# Substitutions in a minibinder against a DUF559 domain-containing protein

The target is a DUF559 domain-containing protein from Microbacteriaceae.

Target sequence: MAVTTPIRTWCDLGLVLDVPELVAAGDWLLRWSIASTSELERAADRRADRRGVPVVREALQLLDRRSESPKESELRAIVRLGGLPVPDVNVDVFDPRGRFIARVDLLFAEYREVLEYQGDHHRTDRAQWRRDRTRESELESLGYHVTEVTDGDLADPNALVARLARLFRRAGWTGSPRALDGIRRRPHG

Starting binder sequence: RRAARRRLLAALAVRYRPTFQSEVAERLEELRRRGGSDDALREVDEFGDWLERIADRIDREARRA

Here is the predicted structure of the unmutated complex.
């Protein structure tokens, strides 16, 4: 099977991108059926230049075609690399009677935690802000705690993981977080 | 080693941006042709915006090297 230009370029990006960024690009290729996981795996295995292959292989373990934005992908990758619980991605939450409540970015049902990426544009739209508060209130009435993750939070992944680890531990998680070696600090945005 | 990194970043910038920009453009054209949802269009646009920020960072890093 021939390796298409987007697939080859994705693998080459392992030379310059960190794992969360590479996951964001890979998730998008999967989401839009530009590539399959097996195509990306084969391209990684066949690379003559092995310098970026470890980053590519790590990203391959974290891909999820259900992601609906690159920032959600980065957040999920940081959570996974930090050793935190594995989330369900872009899932619907229903009340006990089966009524739809919300579609959430990352759901941790065992711990009743929800993580949402929120860009700054949500804070300048008053109507959107009110809808977000109502949605959050409904999730909280079902026993979920909602954490909003900003670009500022993503700019310091180790600090974010430490904060989230404390959150999960209060909810009963017994694991330990991992330091994010080799993950670049992101510019504020 | 710094010169080698600079050449790598320049080569990736030449290929990376047009490659992914073409995929973004194709997805947008296809969605418009099929009457895709506003949500689907926003997803592709958001990736395009994200892609430009990454490319700009690569360009800045290459100039610093």
């Amino acid at each position: 099977m021939a390796v298409t230009t987007p697939i080859r370029t994705w693998c080459d990006l392992g030379l310059v991108l960190d794992v969360p960024e590479l996951v964001a690009a890979g998730d998008w290729l999967l989401r839009w059926s530009i590539a399959s996981t097996s195509e990306l795996e084969r391209a990684a295995d066949r690379r003559a230049d092995r310098r970026g292959v470890p980053v590519v292989r790590e990203a391959l373990q974290l891909l999820d075609r259900r992601s609906e934005s690159p920032k959600e992908s980065e957040l999920r990758a940081i959570v996974r690399l930090g050793g935190l619980p594995v989330p369900d991605v872009n899932v619907d939450v229903f009340d006990p009677r089966g009524r739809f409540i919300a579609r959430v970015d990352l759901l941790f049902a065992e711990y009743r935690e929800v993580l949402e990426y929120q860009g700054d544009h949500h804070r300048t739209d008053r109507a959107q802000w009110r809808r977000d508060r109502t949605r959050e209130s409904e999730l909280e009435s079902l026993g979920y705690h909602v954490t909003e993750v900003t670009d500022g939070d993503l700019a310091d992944p180790n600090a974010l993981v430490a904060r989230l680890a404390r959150l999960f531990r209060r909810a009963g998680w017994t694991g330990s977080p991992r330091a994010l070696d080799g993950i670049r600090r992101r510019p504020h945005g | 080693r710094r010169a080698a990194r600079r050449r790598l970043l320049a080569a990736l910038a030449v290929r990376y941006r047009p490659t992914f920009q073409s995929e973004v453009a194709e997805r947008l054209e296809e969605l418009r042709r099929r009457g895709g949802s506003d949500d689907a269009l926003r997803e592709v646009d958001e990736f395009g915006d994200w892609l430009e920020r990454i490319a700009d960072r690569i360009d800045r890093e290459a100039r610093r090297a």

All structures and effects on binding described here are computed, not measured.

## Design 1: R15S and R57M

The R15S/R57M variant has lower predicted affinity than the starting binder. In binder helix 1, R15 gives up a salt bridge with target D12, and serine only grazes target T4. In helix 2, R57 loses its bridge to target E21, while methionine rests against target R186. The lost charge pairs probably outweigh the relief of repulsion near target R184.

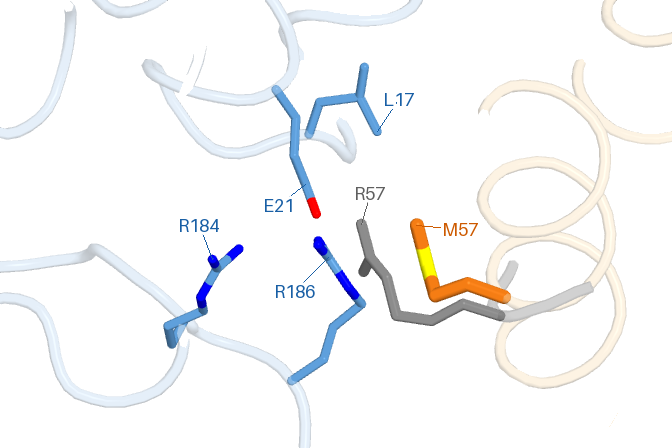
R57M near target E21, R184 and R186, with the old side chain gray, the new one orange and target residues blue. The close-ups each come from a single predicted structure, whose polar contacts are dashed; the text follows the consensus of the predictions, so the two can differ.

## Design 2: Q21F and R27Q

The binder with Q21F and R27Q is predicted to underperform the start. Both sit in helix 1, where position 21 makes no lasting target contact with either side chain. Glutamine at 27 still lies against target W28 and W32, so the contacts do not explain the loss. Arginine may suit these rings better through cation–π attraction.

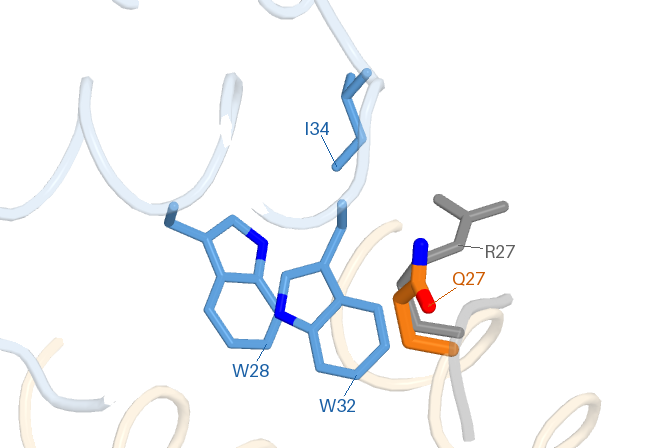
R27Q beside target W28, W32 and I34.

## Design 3: L9K and R15E

With L9K and R15E, modelled binding is on par with the start, which is retained. Lysine at binder position 9 keeps leucine's contact with target V16, plausibly through its aliphatic stem. Glutamate at 15 loses the bridge to target D12 and finds no stable partner, suggesting that this bridge is dispensable.

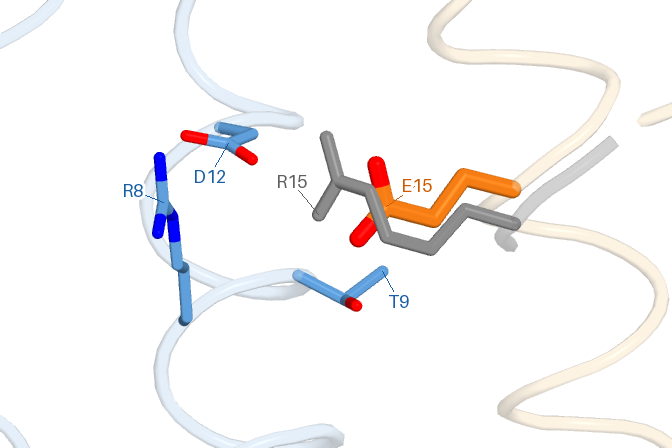
R15E near target R8, T9 and D12.

## Design 4: R15Q and A40D

After R15Q and A40D, predicted affinity is about the same, and neither is kept. Binder Q15 trades the salt bridge for glancing contacts with target T4, T9 and D12. In helix 2, binder D40 sits against target W32, which alanine only skims. The changes may each be minor, or may cancel.

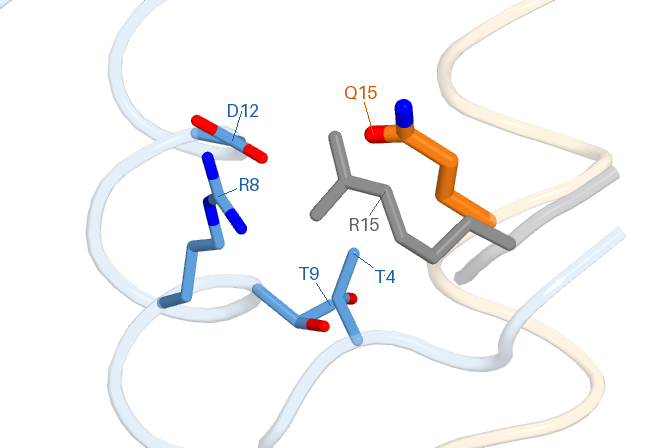
R15Q with target T4, R8, T9 and D12.

## Design 5: V44E and E61H

In the predictions, V44E with E61H appears to compromise binding. Binder V44 in helix 2 lies against target W32. Glutamate keeps that contact, hydrogen bonds to target W28 and W32, and pairs with target R31, but binder E43 loses its own bridge to that arginine. Position 61 loses a faint contact with target R184. Partly burying a charge beside the tryptophans may cost more than the new bonds return.

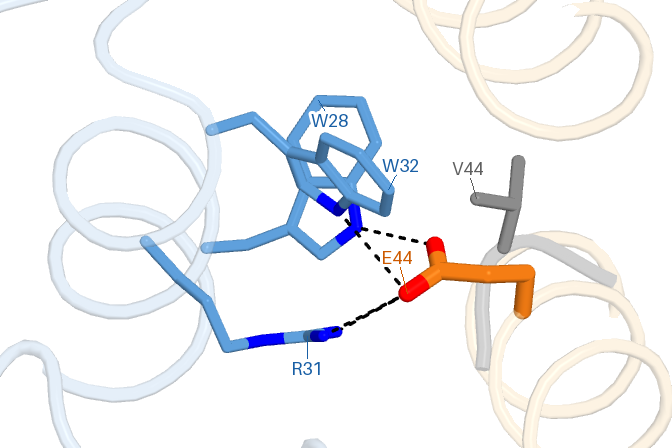
V44E beside target W28, R31 and W32.

## Design 6: L8F and F47Y

Computed against the start, L8F with F47Y is roughly flat for binding and is not adopted. In helix 1, binder F8 reaches target D12 as well as L15. In helix 2, binder Y47 keeps target W28 and P70 and exchanges A25 for S69. An added hydroxyl seems tolerable here while the ring remains.

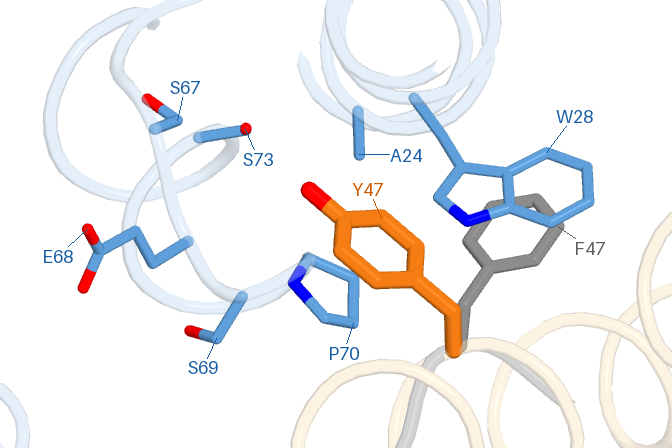
F47Y among target A24, W28, S69 and P70.

## Design 7: F47V and R57H

The F47V/R57H variant has far lower predicted affinity than the start. It cannot be placed reliably on the target, so its contacts are unknown. Valine removes the ring that lies against target A25, W28 and P70, and histidine is unlikely to reproduce arginine's bridge to target E21. Either loss could contribute.

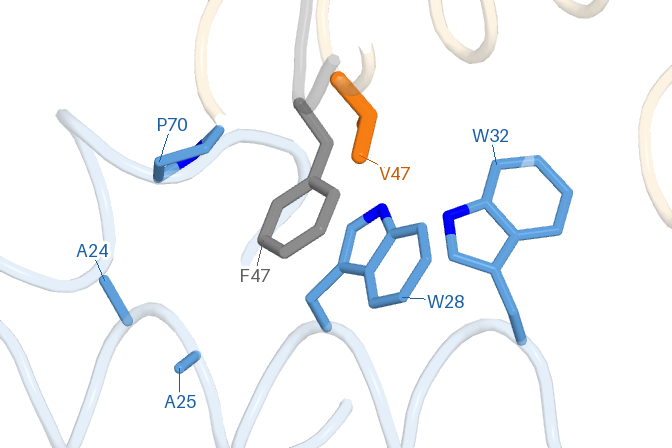
F47V with target A25, W28 and P70.

## Design 8: R27Q and R64A

The binder with R27Q and R64A is expected to underperform the start. Position 64, at the end of helix 2, has no persistent target contact before or after, and binder Q27 still meets target W28 and W32. R27Q now accompanies a loss with two different partners outside the interface, making it the likely cause.

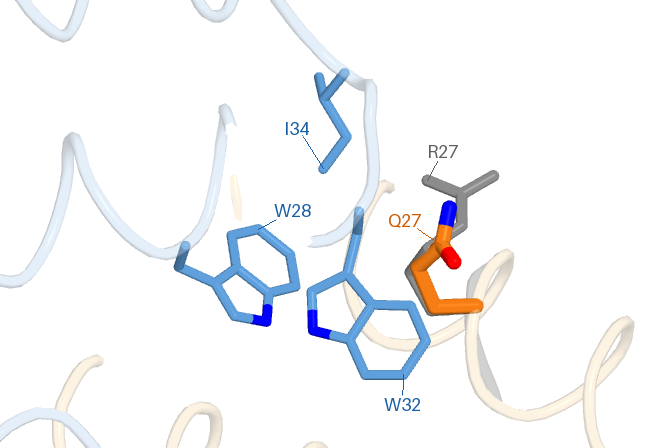
R27Q next to target W28, W32 and I34.

## Design 9: L8D and F20L

With L8D and F20L, both in helix 1, modelled binding is stronger than that of the start. Binder position 8 exchanges a nonpolar contact with target L15 for a salt bridge with target R51. Leucine at 20 keeps target T9 but no longer reaches target L29, and binder R5 gains a hydrogen bond to the backbone of target L15. The new charge pair is a plausible source of the gain, although neither substitution is tested alone. Both are carried forward in the best design so far.

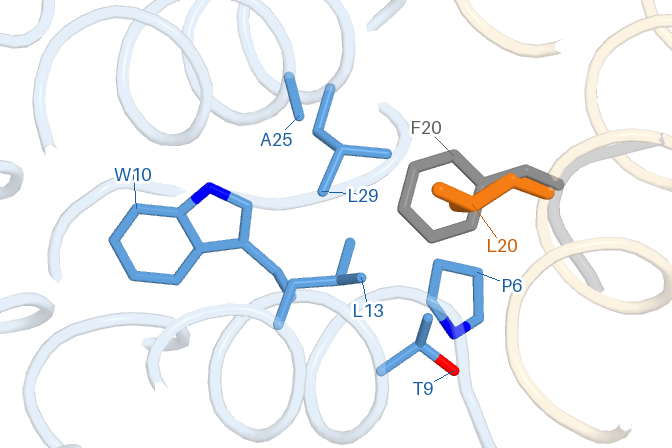
F20L among target P6, T9, L13 and L29.

## Design 10: E23D and I54L

After E23D and I54L, predicted affinity is far lower than for design 9. Binder E23 in helix 1 spans target P6, W28 and I34, whereas the shorter aspartate meets only the last. In helix 2, binder L54 keeps target E21 and adds L17, while binder W50 loses target A25. Both substitutions conserve charge, so reach and shape probably matter here.

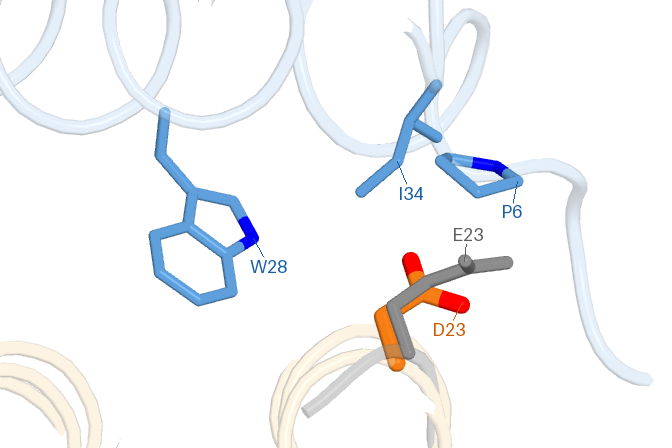
E23D near target P6, W28 and I34.

## Design 11: E23I and R27L

According to the calculations, E23I with R27L appears to weaken binding relative to design 9. Binder I23 keeps target P6 and W28 but loses I34, and binder L27 still meets both target tryptophans. Although this patch is nonpolar, it may prefer long, flexible side chains whose charged tips can stay near solvent.

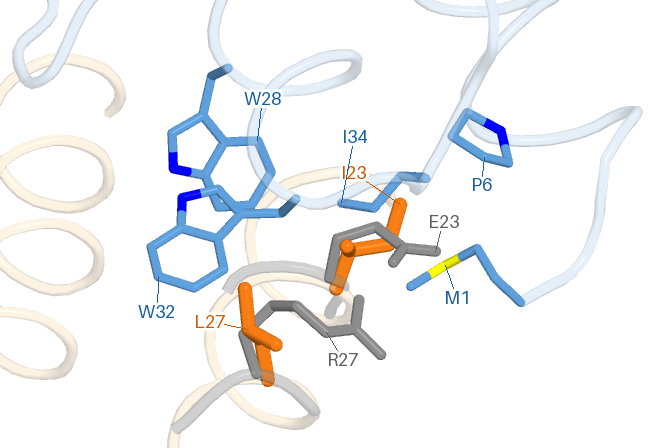
E23I and R27L with target P6, W28, W32 and I34.

## Design 12: F47I and W50V

The computed outcome of F47I with W50V is strongly negative for binding compared with the best design so far. No dependable bound arrangement emerges. In design 9, binder W50 covers target E21, A24, A25 and P70 and hydrogen bonds to target E74, with binder F47 one turn away. Smaller branched residues probably cannot fill this space, and valine's side chain cannot donate that bond.

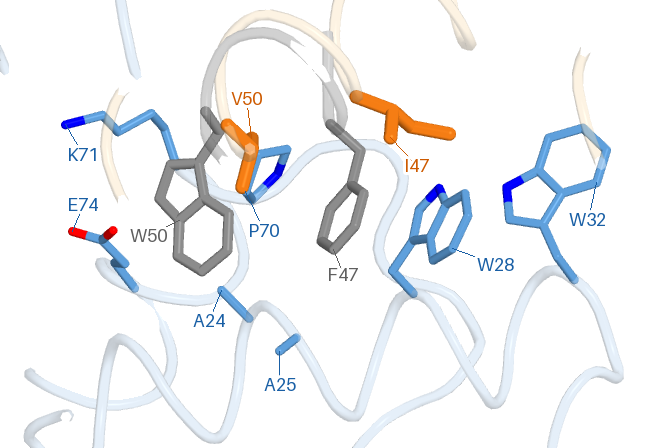
W50V and F47I, laid onto the earlier design's pose, near target A24, A25, W28, P70 and E74.

## Design 13: R5L and A40L

The R5L/A40L variant has lower predicted affinity than design 9. Leucine at binder position 5 loses the hydrogen bond to the target L15 backbone and makes no lasting contact. Leucine at 40 meets target W32 more fully than alanine does. As in design 4, more contact at 40 brings no net gain.

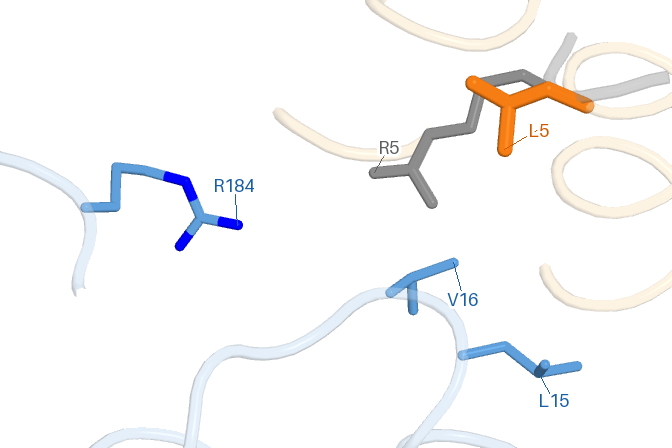
R5L near target L15, V16 and R184.

## Design 14: Y16M and R27M

The binder with Y16M and R27M is predicted to fall far short of the best design so far. Binder Y16 in helix 1 lies across target T9, D12 and L13, whereas methionine only brushes T9 and L13. Binder M27 keeps target W32 but loses W28. Loosening two parts of the same helix may account for the size of the drop.

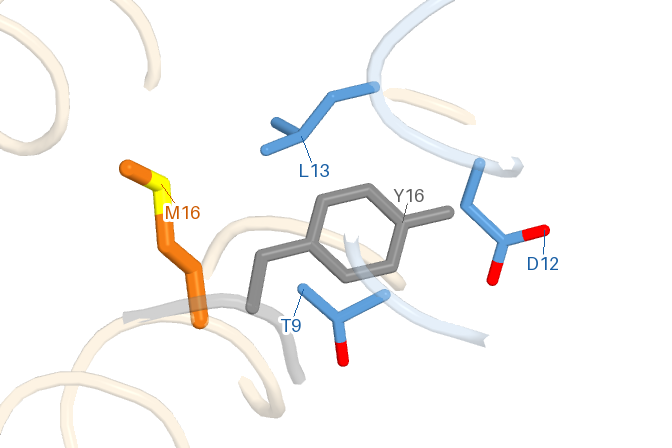
Y16M beside target T9, D12 and L13.

## Design 15: R15E and Y16V

With R15E and Y16V, modelled binding is stronger than that of design 9. There, binder R15 only grazes target T4. Glutamate hydrogen bonds to target T4 and T9 and lies against target D12 despite their like charges. Binder V16 retains only target L13, while binder L12 gains target L13 and binder T19 gains target T5 and T9. Binder R5 loses its hydrogen bond to the target backbone.

R15E brings no gain alongside L9K in design 3, so context seems to matter. Smaller residues at 16 and 20 may let helix 1 settle where glutamate can reach the threonine hydroxyls. Both substitutions are carried forward.

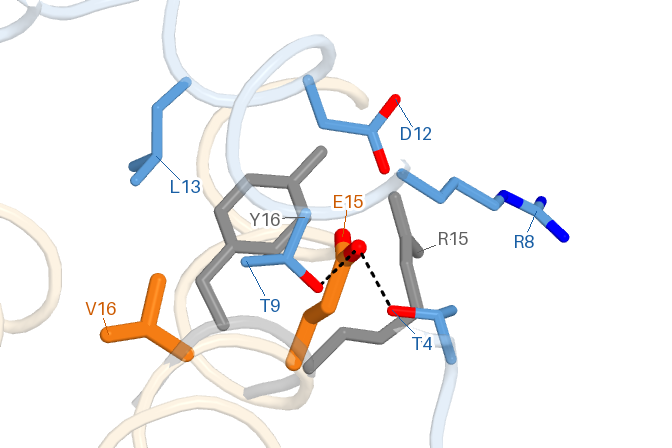
R15E and Y16V with target T4, T9, D12 and L13.

## Design 16: V16T and I54V

After V16T and I54V, predicted affinity is lower than for design 15. Binder T16 contacts target T9 as well as L13, but binder E15 loses its hydrogen bond to target T9 and its packing against T9 and D12. Valine at 54 only skims target L17 and E21, where isoleucine sits snugly. Either the disturbed polar network or the looser packing could be responsible.

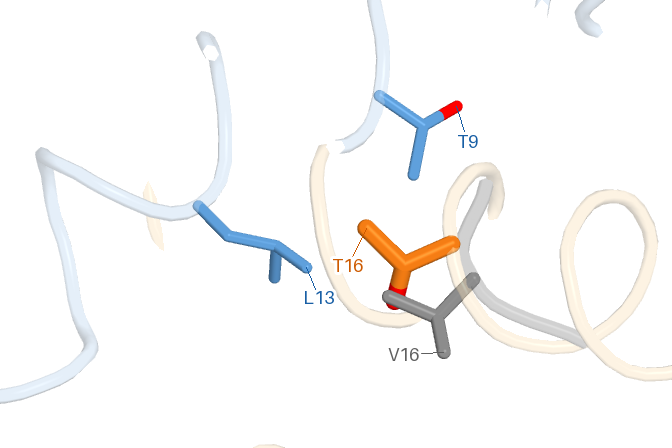
V16T beside target T9 and L13.

## The design with L8D, R15E, Y16V and F20L

Design 15 is the best overall, with a confidently modelled interface and stronger predicted binding than the start.

Final binder sequence: RRAARRRDLAALAVEVRPTLQSEVAERLEELRRRGGSDDALREVDEFGDWLERIADRIDREARRA

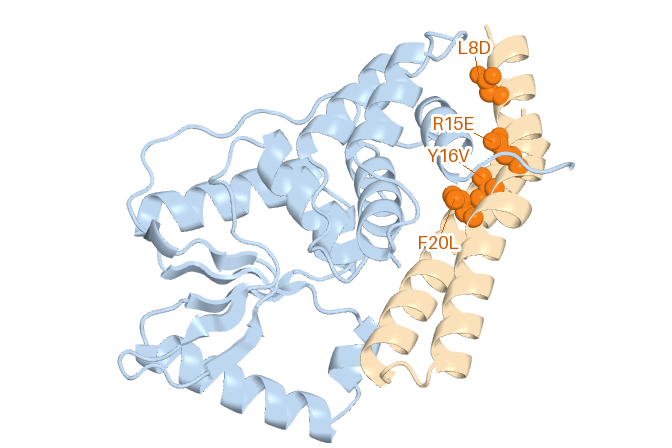
The whole final complex, with the target pale blue, the binder pale orange and side chains that differ from the start as orange spheres.

## What this target wants from a binder

On binder helix 2, the predictions favor aromatic residues at 47 and 50 against target A25 and P70, with tryptophan at 50 also bonding to target E74. Valine at 44, isoleucine at 54 and the salt bridges from binder E43 and R57 to target R31 and E21 complete that face.

On helix 1, they favor long side chains, glutamate at 23 and arginine at 27, around target W28. They also favor two pairs of substitutions: aspartate at 8, facing target R51, with leucine at 20; and glutamate at 15, facing target T4 and T9, with valine at 16.

The predictions argue against replacing the aromatics with small branched residues, shortening 23, replacing arginine at 27 or 57, or placing a charge at 44. Since every substitution is tested with a partner, these single-position preferences remain inferences.